# A helical minibinder against an arrestin-like N-terminal domain

An exposed phenylalanine on a β-strand marks this site on the target, an arrestin-like N-terminal domain-containing protein from Gammaproteobacteria. A 72-residue minibinder lays two helices across that ring and the surrounding strands and loops. All structures and outcomes described here are computed predictions, plausible but untested by experiment.

Target sequence: MAVIYTLTKSPLVKSGGQLYWDIDSPSEQQPLKIVNGRIVLRGWLVAEGEADSHVAVKIDHMTYSFPFNTKRPDVISAILKQPPEKHQKLRCGFDISIPFSTKIIIGLESDGVITWLEGLFFSPA

Starting binder: QSELESLIISIEEFLELLEEDIASLKKQLKKVKDKNSKKARRIRAKIANDEEAFAALADLLAEKRRELAAQQ

Backbone model:
């Protein structure tokens, strides 16, 4: 029997200015898919002035680091209002597999320092 | 109601984790000899970021506790 979860997203900082992001999956509008204890974390993040950065994921006492692995020309066009072709920030998306937990915090890791952006909390329905 | 209670517990637990992280970072900072070093500045930045996350989650917790109380 599958457990149904309600997702609560909690932004921890204000989006805008030099930092924009969104988490496309998990979604409040779609059932959560847990496969072999893992879920898909998909989204994008654009930070001004970041040369090398990673997506940070905190689950309990563990912090995981993932590269940006997805091109998002739609984000460059819609959010930055700039041509996406060969844009320095074109690869601003992520599509990664992470361990499932009822409490997950997503952040931006740059130069060894993590800025926590959004909490994802799953409650059994 | 059960969803709200579960959410409150999850937020409370994460706040405890953040407090532990902040305490550890403050302990590390006390061991740094040069308080103006790059190492000291990075530790202070990590503390500030954790404190900001803590404050945001504490506000959420207060909101959810008020919601739970209103159901009683």
């Amino acid at each position: 029997m599958a457990v149904i979860y309600t997702l609560t997203k909690s932004p921890l900082v204000k989006s805008g200015g030099q930092l924009y992001w969104d988490i496309d999956s998990p979604s409040e509008q779609q059932p959560l898919k847990i496969v072999n204890g893992r879920i898909v974390l998909r989204g994008w993040l654009v930070a001004e002035g970041e040369a090398d950065s990673h997506v940070a994921v905190k689950i309990d006492h563990m912090t995981y680091s993932f590269p940006f692995n997805t091109k998002r020309p739609d984000v460059i066009s819609a959010i930055l209002k700039q041509p996406p072709e060969k844009h320095q920030k074109l690869r601003c998306g992520f599509d990664i597999s992470i361990p499932f937990s009822t409490k997950i915090i997503i952040g931006l890791e740059s130069d060894g320092v993590i800025t926590w952006l959004e909490g994802l909390f799953f409650s059994p329905a | 109601q059960s969803e709200l209670e579960s959410l409150i517990i999850s937020i409370e637990e994460f706040l405890e984790l953040l407090e532990e992280d902040i305490a550890s970072l403050k302990k590390q900072l006390k061991k740094v000899k040069d308080k103006n070093s790059k190492k000291a500045r990075r530790i202070r930045a990590k503390i500030a970021n954790d404190e900001e996350a803590f404050a945001a989650l504490a506000d959420l917790l207060a909101e959810k506790r008020r919601e739970l109380a209103a159901q009683q």

The phenylalanine is target F121, and binder L7, I11 and L57 gather around it. Helix 1 of the binder also runs past target K103, K58 and H61, while helix 2 covers target L12 and the stretch from D111 to W116. Each mutant is made from and compared with the current lead, the best design up to that point, beginning with the starting binder.

## 1. N49->R

Checked in silico, N49->R looks like a large downgrade for the binder. In helix 2, binder N49 hydrogen-bonds to the backbone of target I114. With arginine there, the binder has no reliably predicted position on the target, so its new contacts are unknown. A short amide probably suits the close approach to this strand, where a long, charged side chain may not fit. N49 stays.

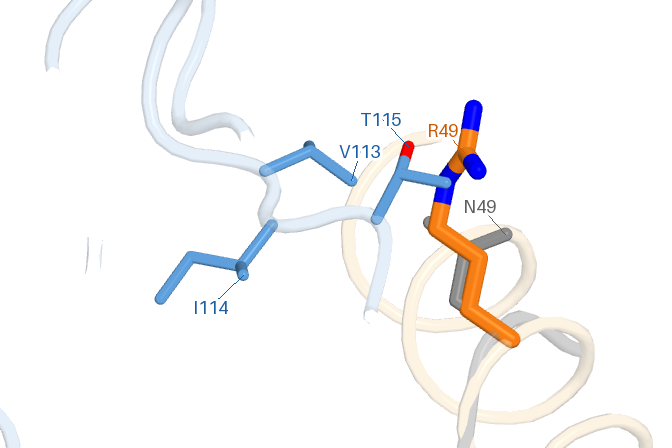
N49->R laid onto the earlier design's pose, with the old side chain in gray, the new one in orange and target V113, I114 and T115 in blue. Here and below, any dashes link polar atoms that lie close in one sampled model; some don't hold up in repeat predictions, and the text doesn't count them.

## 2. L17->E

The computed verdict on L17->E is reduced binding. Binder L17, in helix 1, rests against the target loop residues D60 and H61. Glutamate still touches both, but brings its negative charge close to that of D60. It also forms a salt bridge with target K103, while binder E13 loses its own bridge to that lysine. The likely net effect is added repulsion with no extra ion pair, and the swap is dropped.

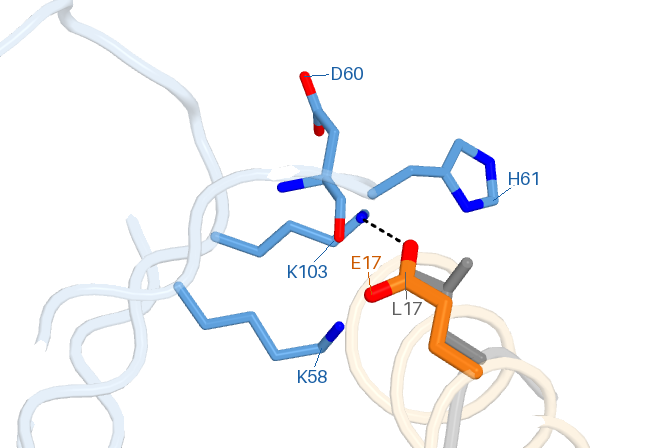
L17->E beside target K58, D60, H61 and K103.

## 3. E3->A

E3->A is annotated as affinity-neutral in the prediction. Near the start of helix 1, binder E3 hydrogen-bonds to target T6, makes a backbone hydrogen bond with target S123, and lies against S123 and A125. Alanine keeps only the backbone bond. The glutamate's side-chain contacts therefore seem to add little, perhaps because water competes for them at this end of the interface. The current lead keeps E3.

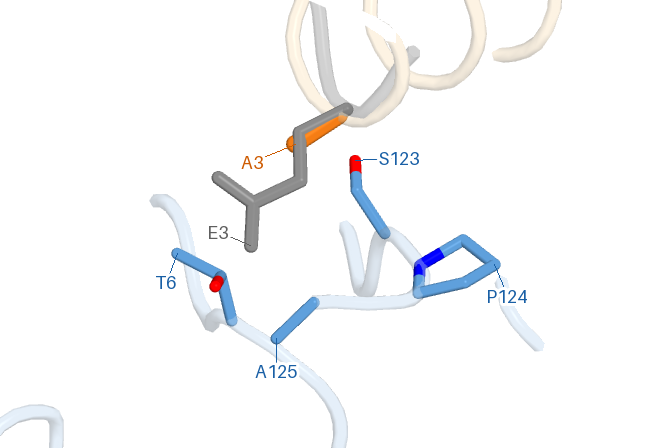
E3->A with target T6, S123, P124 and A125.

## 4. D21->Q

The model suggests that D21->Q leaves affinity for the target far lower than before. Binder D21, in helix 1, forms a salt bridge with target K58. Glutamine is neutral and one carbon longer, and the mutant yields no dependable bound arrangement. Loss of the ion pair is the simplest explanation, although this swap cannot separate charge from length. D21 is retained.

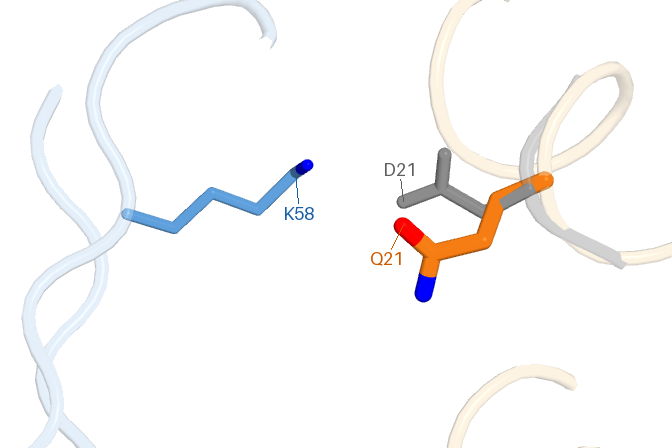
D21->Q laid onto the earlier design's pose, next to target K58.

## 5. L60->F

In silico, L60->F looks like a binder upgrade. Binder L60, late in helix 2, only grazes target S10, whereas phenylalanine settles against both T8 and S10 on that target strand. These small side chains plausibly leave room for a broad ring to cover surface that leucine hardly reaches. The F60 mutant becomes the current lead.

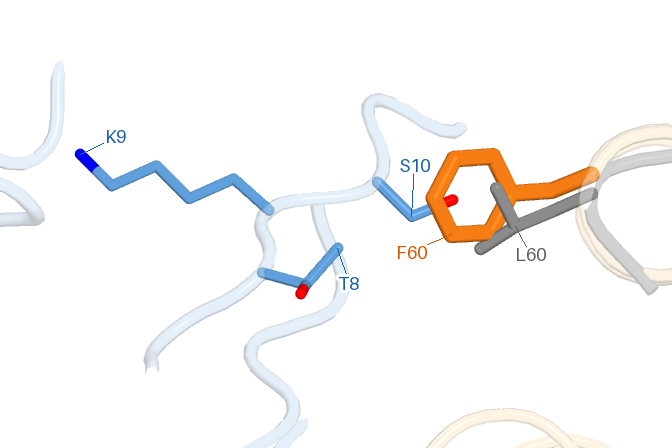
L60->F alongside target T8, K9 and S10.

## 6. Q1->M

The verdict on Q1->M is unchanged predicted binding. The binder's first residue sits in a loop ahead of helix 1, and neither glutamine nor methionine makes lasting contact with the target. A more hydrophobic side chain presumably gains nothing without a surface to bury against. Q1 stays.

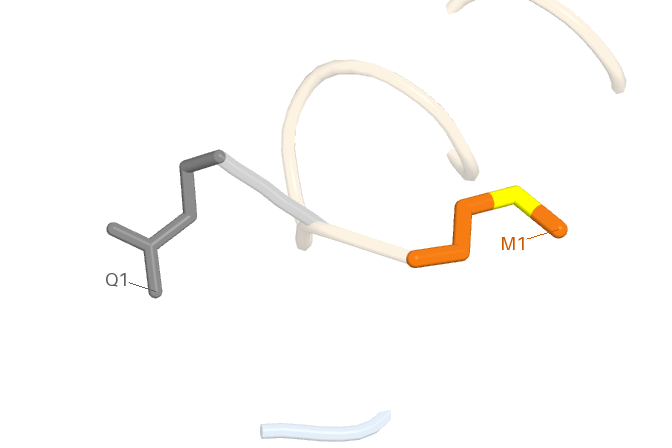
Q1->M with the old binder laid onto the new pose and no target residue near enough to draw.

## 7. F14->M

The computed annotation for F14->M is affinity-enhancing. Binder F14, midway along helix 1, lies against target K58, K103 and I105. Methionine keeps those neighbors and also reaches target I104. Much of this patch consists of lysine stems and isoleucine, and a flexible chain may follow such an uneven surface better than a rigid ring does. M14 joins F60 in the current lead.

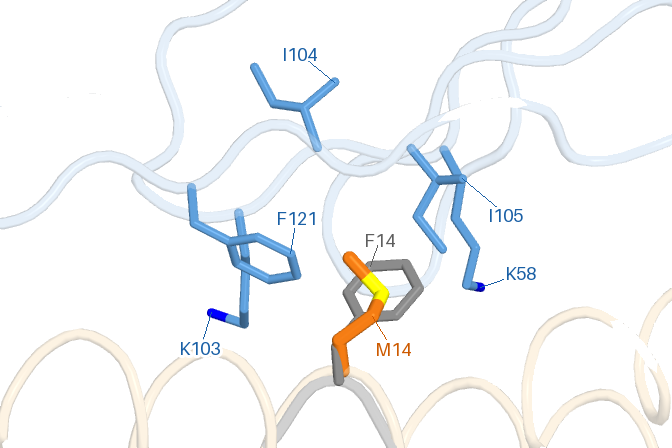
F14->M among target K58, K103, I104, I105 and F121.

## 8. S10->A

According to the model, S10->A leaves affinity where it was. The binder's S10, in helix 1, sits against target F121. Alanine only brushes that ring and target T102 and K103, while binder L7 gains a backbone hydrogen bond with target S123. These small shifts may offset each other, and the serine hydroxyl appears dispensable. The swap is not carried forward.

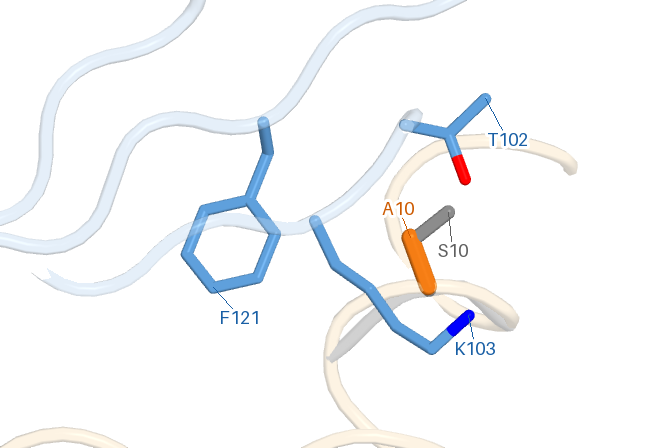
Binder S10->A near target T102, K103 and F121.

## 9. K46->Q

An in silico check of K46->Q points to an upgrade. Binder K46, in helix 2, leans on target V113. Glutamine instead contacts target I114 and hydrogen-bonds to its backbone, although binder N49 gives up its packing against that residue. The gain plausibly comes from a second amide engaging a strand backbone, whose polar groups are held in a fixed orientation. Q46 enters the current lead alongside M14 and F60.

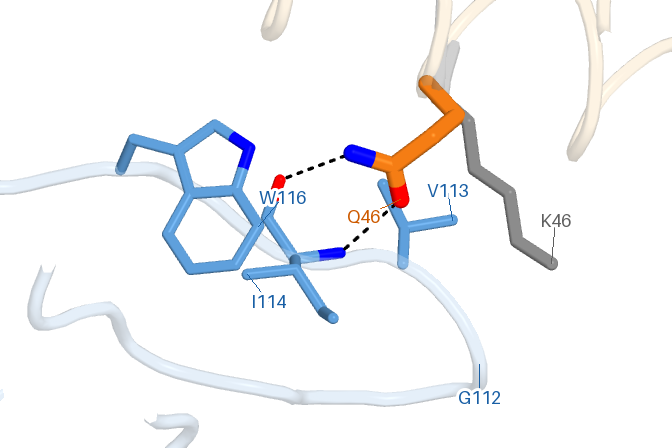
K46->Q with target G112, V113, I114 and W116.

## 10. A45->M

For A45->M, the modelled verdict is unchanged binding. Binder A45, in helix 2, touches target V113, and methionine touches the same valine without finding another partner. A methyl group seems enough for this contact, with the extra length probably left in solvent. The current lead keeps A45.

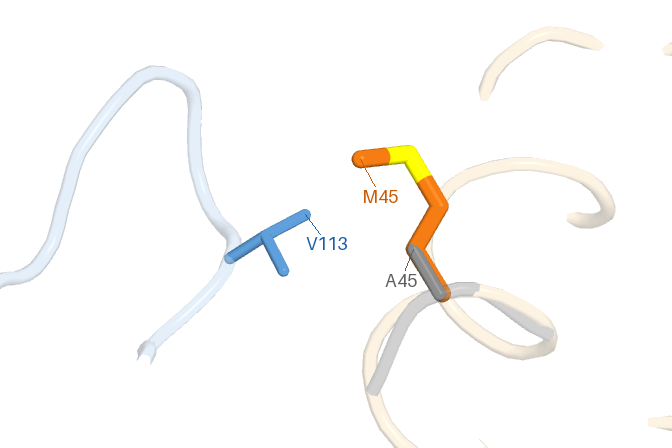
A45->M next to target V113.

## 11. L17->I

The prediction marks L17->I as affinity-neutral. Isoleucine rests on target D60 and H61, just as binder L17 does. Taken with the glutamate mutant, this suggests that the target loop tolerates a change in hydrocarbon branching more readily than a negative charge beside D60. L17 remains.

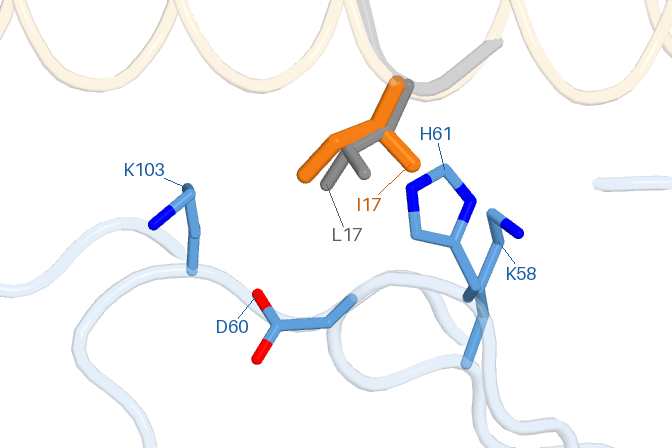
L17->I beside target K58, D60, H61 and K103.

## 12. E3->Y

The model suggests that E3->Y leaves affinity much as before. Tyrosine lies against target S123, but loses binder E3's hydrogen bonds with target T6 and S123 and its contact with target A125. Since glutamate, alanine and tyrosine all fare alike, this end of helix 1 appears to ask little of its side chain. E3 stays.

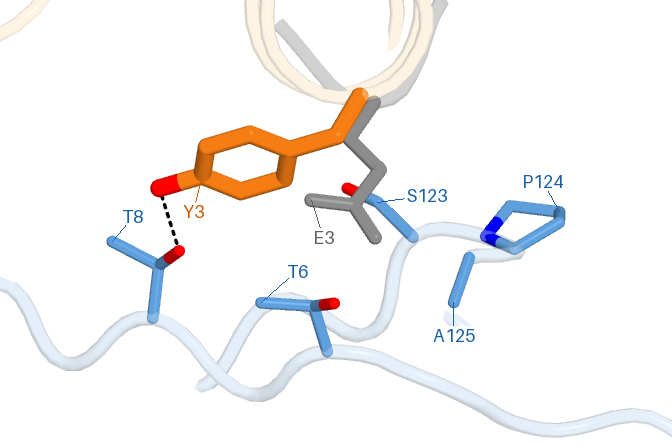
E3->Y with target T6, T8, S123, P124 and A125.

## 13. M14->Q

Checked in silico, M14->Q looks like a wash. In the current lead, binder M14 contacts target K103 and I105. Glutamine keeps both and adds target F121, while binder E3 loses its backbone hydrogen bond with target S123. Glutamine is polar but resembles methionine in length and flexibility, so the earlier gain over phenylalanine may owe more to shape than to hydrophobicity. M14 is kept.

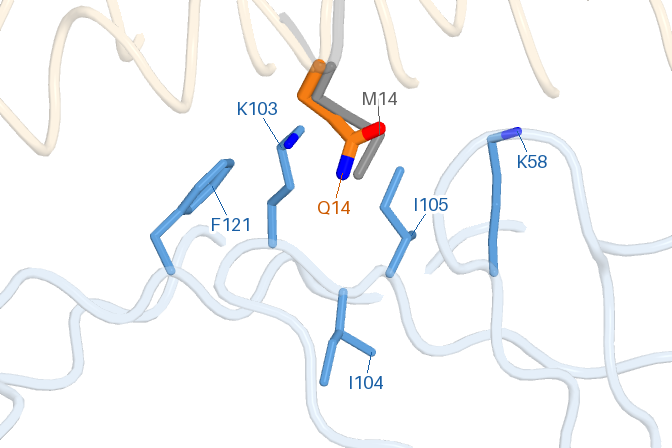
M14->Q among target K58, K103, I104, I105 and F121.

## 14. R42->N

The predicted verdict on R42->N is no real change in binding. Binder R42, in helix 2, forms both a salt bridge with target D111 and a hydrogen bond to its backbone, and it touches target V113. Asparagine preserves all but the salt bridge, and binder K38 now pairs with D111 instead. That handover may hide the cost of removing the arginine's charge. The current lead retains R42.

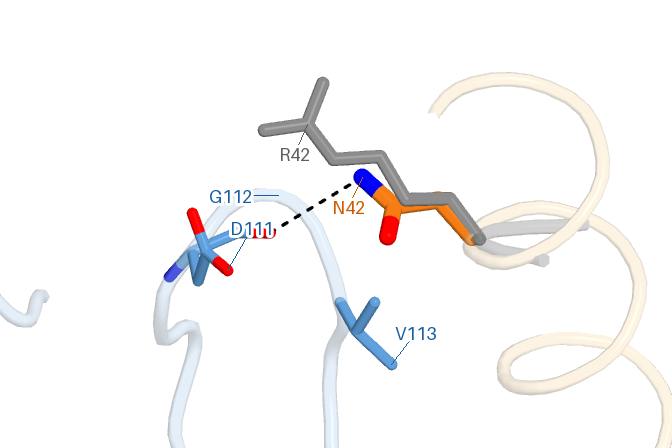
R42->N near target D111, G112 and V113.

## 15. L7->Q

The modelled annotation for L7->Q is affinity-neutral. Binder L7, in helix 1, nestles against target T8 and F121, and glutamine trades this packing for a hydrogen bond to T8. Nearby, binder E3, S6 and M14 gain contacts with target T6, S123 and F121 respectively, while binder S10 loses its contact with F121. The new bond and the resettled helix may together make up for the leucine. L7 stays.

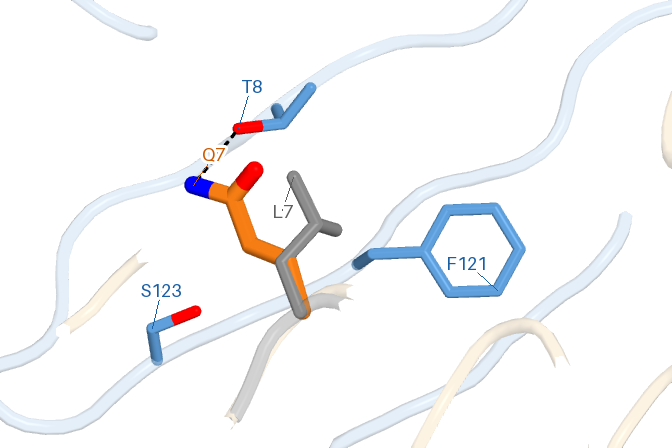
L7->Q with target T8, F121 and S123.

## 16. E13->D

The model puts affinity after E13->D about where it was. Binder E13, in helix 1, lies along target K103 and forms a salt bridge with it. The shorter aspartate still touches the lysine but no longer makes the bridge. This ion pair therefore seems to contribute little, in contrast to the one between binder D21 and target K58, although this swap does preserve the negative charge. E13 is retained.

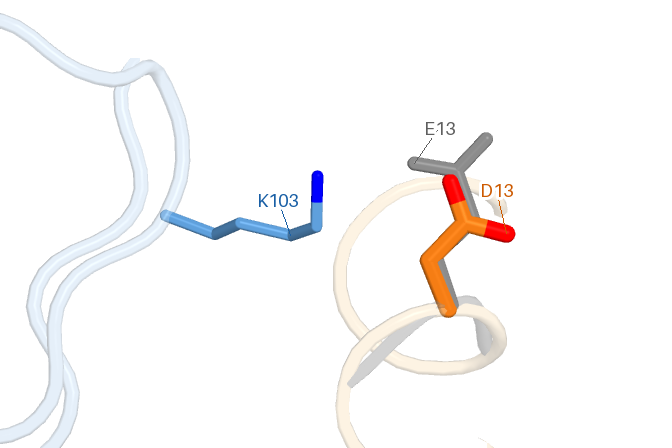
E13->D next to target K103.

## 17. K38->R

In silico, K38->R comes out as a wash. Binder K38, early in helix 2, makes only glancing contact with target D111, whereas arginine forms a salt bridge with it. Binder R42 already pairs with that aspartate, which may explain why a second positive partner adds no predicted benefit. The swap is not adopted.

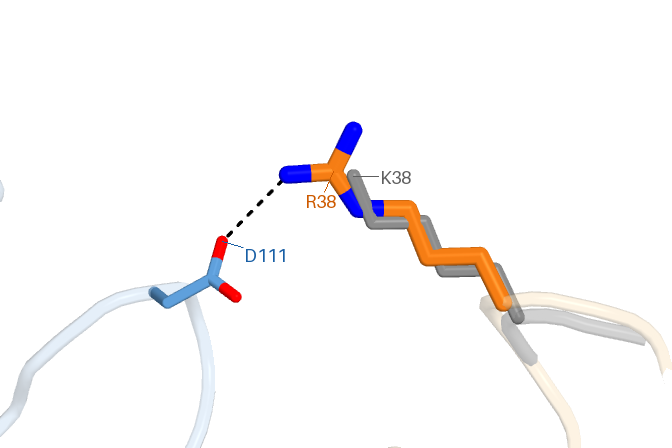
K38->R next to target D111.

## The final lead

The best design overall carries F14->M/K46->Q/L60->F. It is predicted to bind far better than the starting binder, and its interface is modelled with confidence.

Final binder: QSELESLIISIEEMLELLEEDIASLKKQLKKVKDKNSKKARRIRAQIANDEEAFAALADFLAEKRRELAAQQ

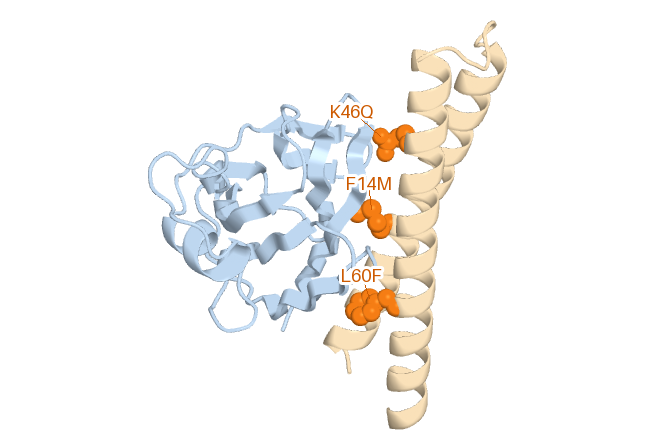
The whole final complex, with the target in pale blue, the binder in pale orange and the side chains of F14->M/K46->Q/L60->F as orange spheres.

## What this target wants from a binder

The predictions favor two polar anchors: binder D21 paired with target K58, and binder N49 hydrogen-bonded to the backbone of target I114. Each is tested with only one replacement, but both losses are large. A second amide, binder Q46, is favored over lysine along the same target strand.

For packing, the predictions favor an aromatic ring at binder position 60, over target T8 and S10, and a flexible, unbranched side chain at position 14, where methionine and glutamine both fit against target K103 and I105. Binder position 17 takes leucine or isoleucine. Binder I11 and L57 against target F121, and binder D50 and A53 against target W116, are present in both the starting and final interfaces, though no mutant tests them.

The swaps to avoid, according to the model, are arginine at binder position 49, glutamine at 21 and glutamate at 17, where it faces target D60. Binder positions 1, 3, 7, 10, 13, 38, 42 and 45 tolerate the single swaps tried without gaining from them, so extra bulk or another salt bridge is no guarantee of better predicted binding.